A tryptophan, the only one in the site, lies among helical side chains and loop ends on this face of ribose-5-phosphate isomerase A, the target of an 84-residue helical minibinder. Every structure and binding outcome here is computed, not measured.

Target sequence: MNQEFAKKNAAKEAVKFVEHGMTVGLGTGSTASIAVDLLGNKLSENFQITGMPTSIETKKQAEKWGMDLIGIEDRDSIDIAIDGADEVSPSLDLIKGLGGALLREKKVGRKAKELIIIVDETKIVERLGVGPLPVEVGTENHDSIAREIEKQGCQAKLRTEESGDVFVTDNKNYIYHCHFPEGIKNPEEMDVRLLNIDGVKDTGLFVNMATKVIIGKEKSIEIWE

Starting binder: MTESEKRLALLSQRLAANIEFFRVEREMFIEVAEELLDQLRNPDETPPEDILENIDYFKEDQEYLMEVRGNLMAIAELVREELQ

Structure prediction before any mutation:
Amino acid sequence: MNQEFAKKNAAKEAVKFVEHGMTVGLGTGSTASIAVDLLGNKLSENFQITGMPTSIETKKQAEKWGMDLIGIEDRDSIDIAIDGADEVSPSLDLIKGLGGALLREKKVGRKAKELIIIVDETKIVERLGVGPLPVEVGTENHDSIAREIEKQGCQAKLRTEESGDVFVTDNKNYIYHCHFPEGIKNPEEMDVRLLNIDGVKDTGLFVNMATKVIIGKEKSIEIWE
Amino acid sequence: MTESEKRLALLSQRLAANIEFFRVEREMFIEVAEELLDQLRNPDETPPEDILENIDYFKEDQEYLMEVRGNLMAIAELVREELQ
Repeated sequence: MNQEFAKKNAAKEAVKFVEHGMTVGLGTGSTASIAVDLLGNKLSENFQITGMPTSIETKKQAEKWGMDLIGIEDRDSIDIAIDGADEVSPSLDLIKGLGGALLREKKVGRKAKELIIIVDETKIVERLGVGPLPVEVGTENHDSIAREIEKQGCQAKLRTEESGDVFVTDNKNYIYHCHFPEGIKNPEEMDVRLLNIDGVKDTGLFVNMATKVIIGKEKSIEIWE
Repeated sequence: MTESEKRLALLSQRLAANIEFFRVEREMFIEVAEELLDQLRNPDETPPEDILENIDYFKEDQEYLMEVRGNLMAIAELVREELQ
């Protein structure tokens, strides 16, 4: 209950930055979903936006509102994106992608002139890597790729469904959940090292991408920029 | 479909979404009101300053709920205009 109010307060603040005529990246997850509904509620003759969803789930949600939508590849640049995060550090670096949509989330975030991150207080960490870092990899030779990832100082576990089947992303890739026992001291350096591994498609490290982080509290918000 | 039929279908779709959104927002408003009541019934558990902050939040939430309700009425007006 209290967490839901915190998420709502963060989303309410974020949608204030959206103006008529904007193309808006629509994030995925429980907090981002609230922002999508808030934007849908604002739709009128005097407030129209074009949404770029980060997932099939988010697309279906936006369609319920009758929102105009475009695909990720339809534009190279968009005005703003509103999305959640799994972890946020004081440097505005993020871990995202535990929901399994990290490639699409990162593509949309990279296209946005402003990336606004909305979270509740539970997502704030002193150092990234309290939880796992998702790393998306190709399926071919994925075990070998995981061993190269582990050389960077983590323990990599292949993500599975509740059924036990291997989780497959919308891009037909696998995800390794990478646990760093001491956390990630330098996210920018770690992102570069991971991306240099053949077969790594992208990481859940969102470095130097967020322009604002809006932290929802039960009855207030805090903005980091 | 005619242009008028397309607009009415869109307005119907938005009306359905707005009705559900209003229902959710109203329930959350009631939760805030119930919290205020609980604080008043248990004064030793909540400092007076925190009760006053909750009243300010309660006022903001009520104003927001009225805006959401207004969106429903605006859609109804657009339907009237389309049918005339």

Each round alters the incumbent, the best binder so far.

## Round 1: position 17

What does A17→G do?

Prediction: Computed binding goes down, and the substitution is dropped. A17, on the binder's first helix, rests against target W65. The variant has no reliable pose, but glycine probably costs both that contact and some helix stability.

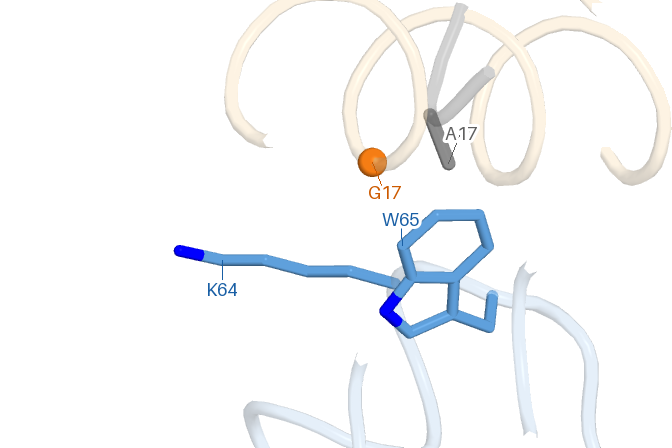
A17→G beside target K64 and W65, with the old side chain gray, the new residue orange and target residues blue. Each close-up shows one of several predicted models, with close polar atoms joined by dashes; the text follows the consensus of the predictions, so the two can differ.

## Round 2: positions 35 and 68

How do E35→D and V68→I fare together?

Prediction: The pair underperforms in silico and is set aside. Binder E35 forms a salt bridge with target K219 near the like-charged E218, while V68, on the second helix, grazes target N41. Aspartate may fall short or isoleucine may crowd, but the variant cannot be placed with confidence, and neither can be singled out.

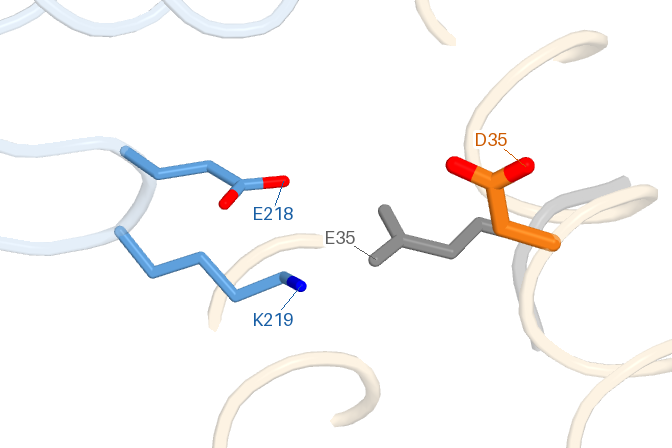
E35→D, overlaid on the earlier pose, with target E218 and K219.

## Round 3: positions 25 and 57

What follows from E25→D with Y57→F?

Prediction: The predicted effect is negative, so the incumbent stays. Binder E25 pairs with target K8, and binder Y57 hydrogen-bonds to target N9 and leans on K219. The new contacts are uncertain; the shorter acid, the missing hydroxyl or both could be responsible.

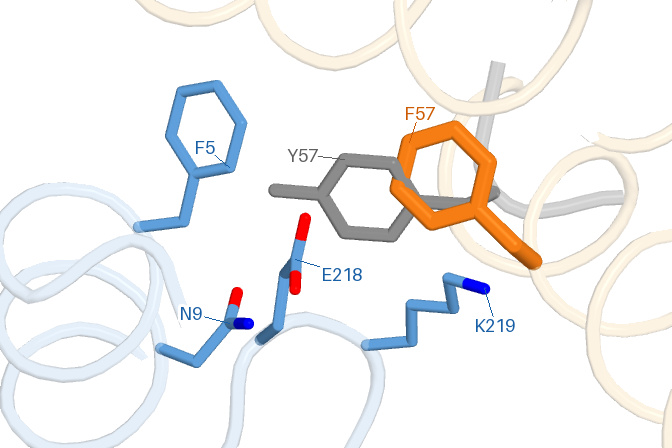
Y57→F with target F5, N9, E218 and K219.

## Round 4: position 14

How does R14→K compare?

Prediction: It is predicted to be damaging and is not kept. Binder R14 hydrogen-bonds to the backbone of target G66. No dependable pose emerges for lysine, which keeps the charge but may lack the necessary reach and hydrogen-bonding geometry.

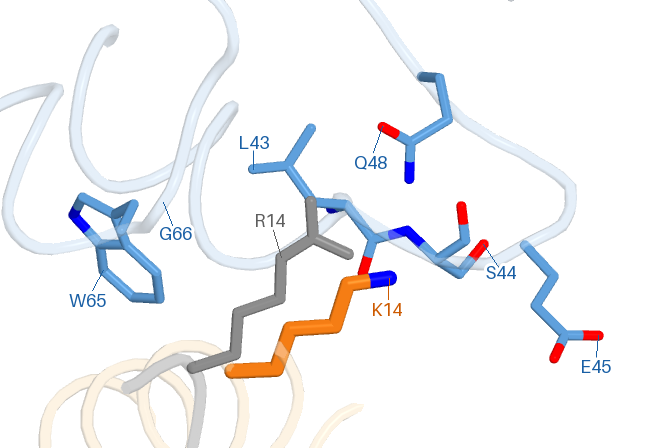
R14→K, overlaid on the earlier pose, with target L43, S44, E45, Q48, W65 and G66.

## Round 5: positions 28 and 78

What comes of M28→Y with L78→K?

Prediction: Computed binding goes up, and both enter the incumbent. Tyrosine lies against target F5 and K8, as methionine does. On the second helix, L78 only brushes target E45, whereas lysine lies along it and forms a salt bridge. Binder R14 also gains contact with target L43. The charge pairing is a plausible cause, though this round alone cannot separate the substitutions.

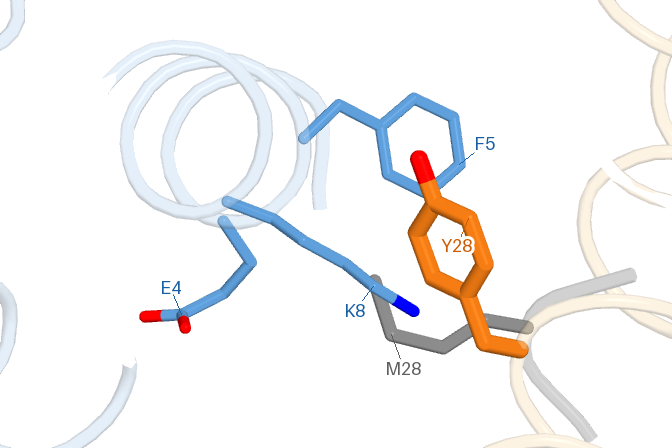
M28→Y with target E4, F5 and K8.

## Round 6: position 31

What is the effect of E31→Q?

Prediction: It is predicted to be tolerated, with essentially no change, and the incumbent keeps E31. Either side chain touches target M1, suggesting that the charge matters little here. Binder Y64 picks up contact with target L38, to no evident benefit.

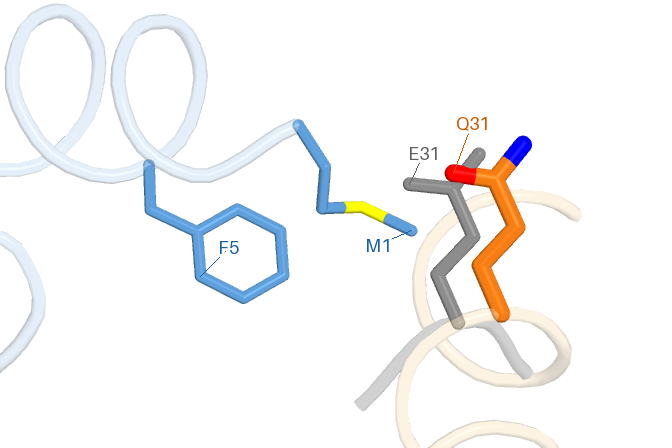
E31→Q with target M1 and F5.

## Round 7: positions 21 and 35

How does the binder respond to F21→L with E35→H?

Prediction: It underperforms badly in silico, and both are discarded. Binder F21 nestles among target D37, L38, N41 and W65. Leucine may underfill that space, and histidine cannot replace the salt bridge to target K219. The variant's placement is unresolved, as is each substitution's share of the loss.

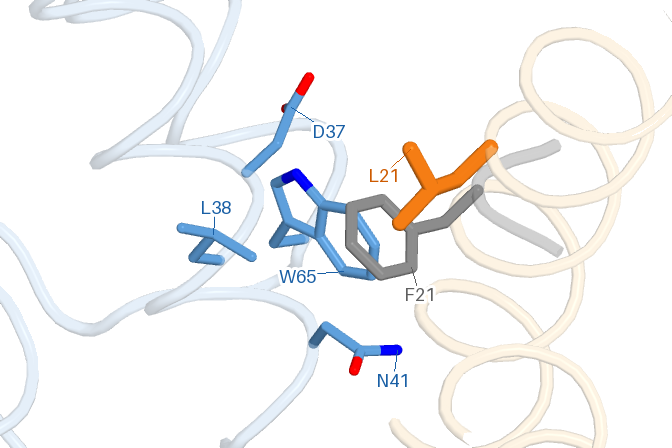
F21→L with target D37, L38, N41 and W65.

## Round 8: position 21

What does F21→V do on its own?

Prediction: Computed binding goes down sharply, so F21 stays. The variant yields no trustworthy pose. Valine is hydrophobic but short and less suited to a helix, and it probably cannot span the ring's footprint from target L38 to W65.

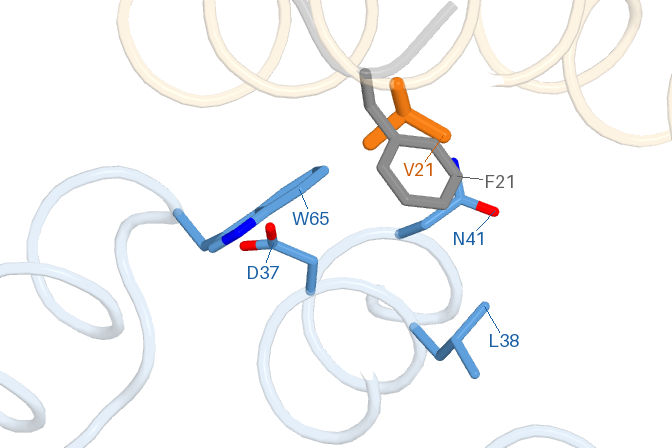
F21→V, overlaid on the earlier pose, with target D37, L38, N41 and W65.

## Round 9: position 28

What happens with Y28→M?

Prediction: The variant greatly outperforms the incumbent in silico and replaces it. Methionine retains target F5 and K8 and also reaches E4, perhaps because a flexible chain fits better than a rigid ring. Binder E31 gains contact with target F5, binder Y64 with target L38, and the binder's V68 backbone hydrogen-bonds to target N41. Only L78→K now differs from the start, so it earns the credit for round 5.

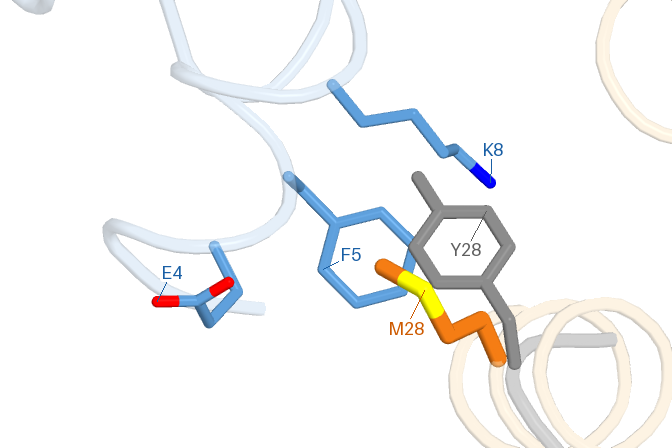
Y28→M with target E4, F5 and K8.

## Round 10: position 17

How does A17→G fare in this incumbent?

Prediction: The predicted effect is strongly negative, and alanine remains. Binder A17 sits against target K64 and W65, while glycine scarcely meets W65. Binder N18 also loses contact with target W65, M28 with target E4, and V68 its hydrogen bond to target N41. A single methyl group seems to help seat the wider interface.

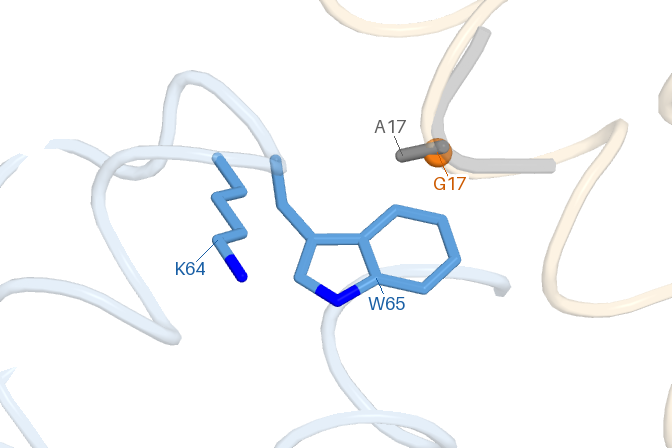
A17→G with target K64 and W65.

## Round 11: position 14

What does R14→Y bring?

Prediction: It is predicted to be highly damaging and is rejected. Binder R14 lies against target L43 and hydrogen-bonds to the backbone of W65 and G66. Tyrosine instead bonds to the L43 backbone and touches W65. Binder L10 loses target G66, and binder V68 and N71 loosen their contact with target N41. Together with round 4, this suggests that arginine's branched hydrogen-bond donors suit the backbone at this helix end.

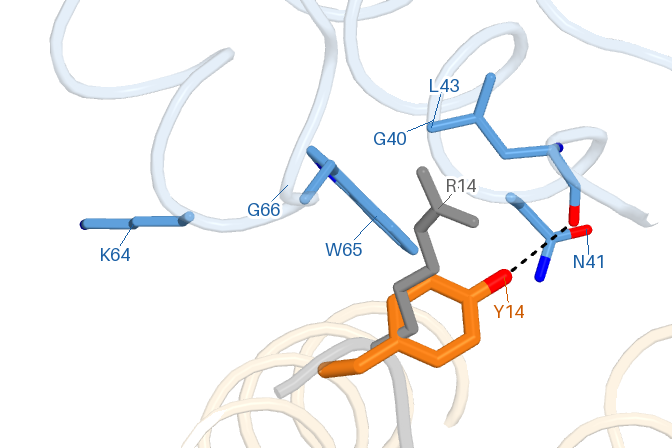
R14→Y with target G40, N41, L43, K64, W65 and G66.

## Round 12: positions 21 and 53

Where does F21→L with E53→D lead?

Prediction: Computed binding goes down steeply, and neither is retained. Binder E53 touches target K219, and F21 fills the space beside target W65; the variant's contacts cannot be assigned reliably. Loss of the ring would fit rounds 7 and 8, but aspartate may contribute.

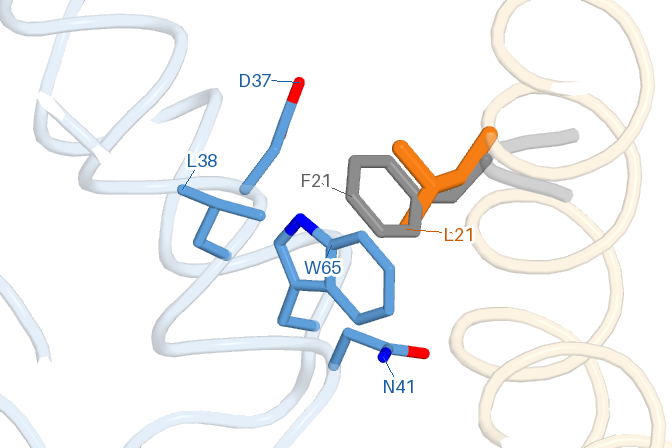
F21→L with target D37, L38, N41 and W65.

## Round 13: position 54

How does N54→T compare?

Prediction: The predicted effect is positive, and threonine is carried forward. In the incumbent, N54 on the second helix simply touches target K219. Threonine keeps that contact and adds a hydrogen bond, while binder E35 gains one to the backbone of target M1. Asparagine also bonds to K219 in the starting design, so a better fit may matter more than the bond itself.

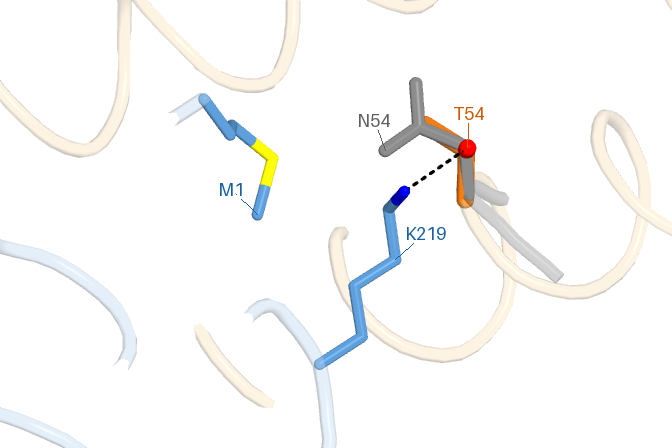
N54→T with target M1 and K219.

## Round 14: positions 28 and 31

What results from M28→Q with E31→D?

Prediction: The pair underperforms by a wide margin in silico, leaving the incumbent in place. Glutamine keeps target F5 and hydrogen-bonds to K8, but gives up methionine's packing against E4 and K8. Aspartate hardly reaches F5, which glutamate contacts. Binder V68 and N71 also lose contacts with target N41. Poorer coverage around F5 may explain the result, though neither substitution is isolated.

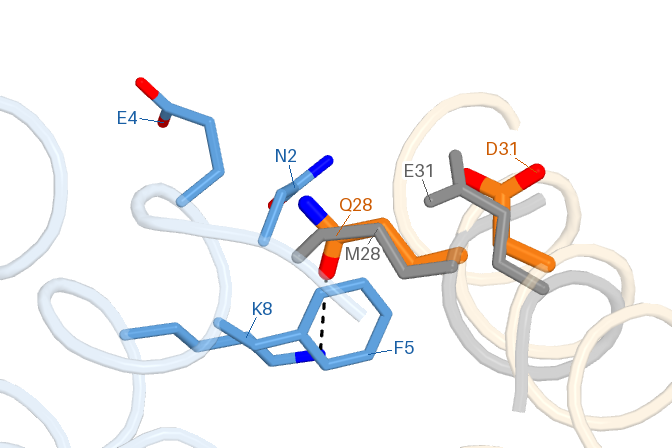
M28→Q and E31→D with target N2, E4, F5 and K8.

## Round 15: position 13

What does Q13→W do?

Prediction: It is predicted to be severely damaging, and glutamine stays. Binder Q13 hydrogen-bonds to the backbone of target E63; tryptophan instead lies against target K64 and W65, and the binder shifts. Binder L10 and R14 move onto W65 and lose target G66, R14 also leaves target L43, and binder E20 approaches the like-charged target E4. The bulky ring appears to displace more useful contacts than it makes.

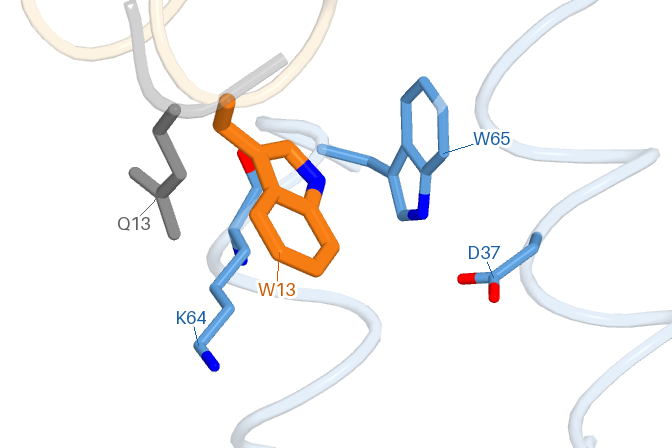
Q13→W, with the old binder overlaid on the new pose, beside target D37, K64 and W65.

## The overall best design

The round 13 design, carrying N54→T and L78→K, far outperforms the start in silico and has a confidently predicted interface.

Final binder: MTESEKRLALLSQRLAANIEFFRVEREMFIEVAEELLDQLRNPDETPPEDILETIDYFKEDQEYLMEVRGNLMAIAEKVREELQ

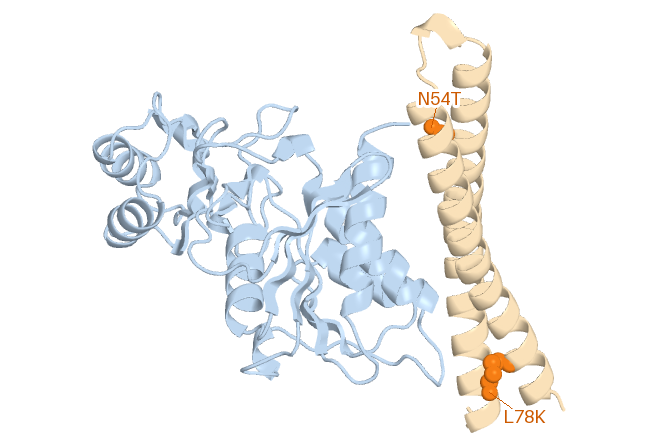
The final complex, with the target pale blue, the binder pale orange and the side chains changed from the start as orange spheres.

## What this target wants

Around target W65, the predictions favor a binder with an aromatic F21, a small A17, and R14 and Q13 to hydrogen-bond to the target's backbone. Near target F5 and K8 they favor flexible M28 over tyrosine, while binder position 31 accepts glutamate or glutamine. On the second helix, they favor K78 opposite target E45 and T54 beside target K219.

Binder E25, E35 and Y57 supply salt bridges and hydrogen bonds that look worth keeping, although each is altered only alongside another substitution. The predictions disfavor glycine at 17, smaller aliphatic side chains at 21, lysine or tyrosine at 14, and tryptophan at 13. Every variant that shortens an interface glutamate to aspartate also lowers computed binding, though always with a second change present.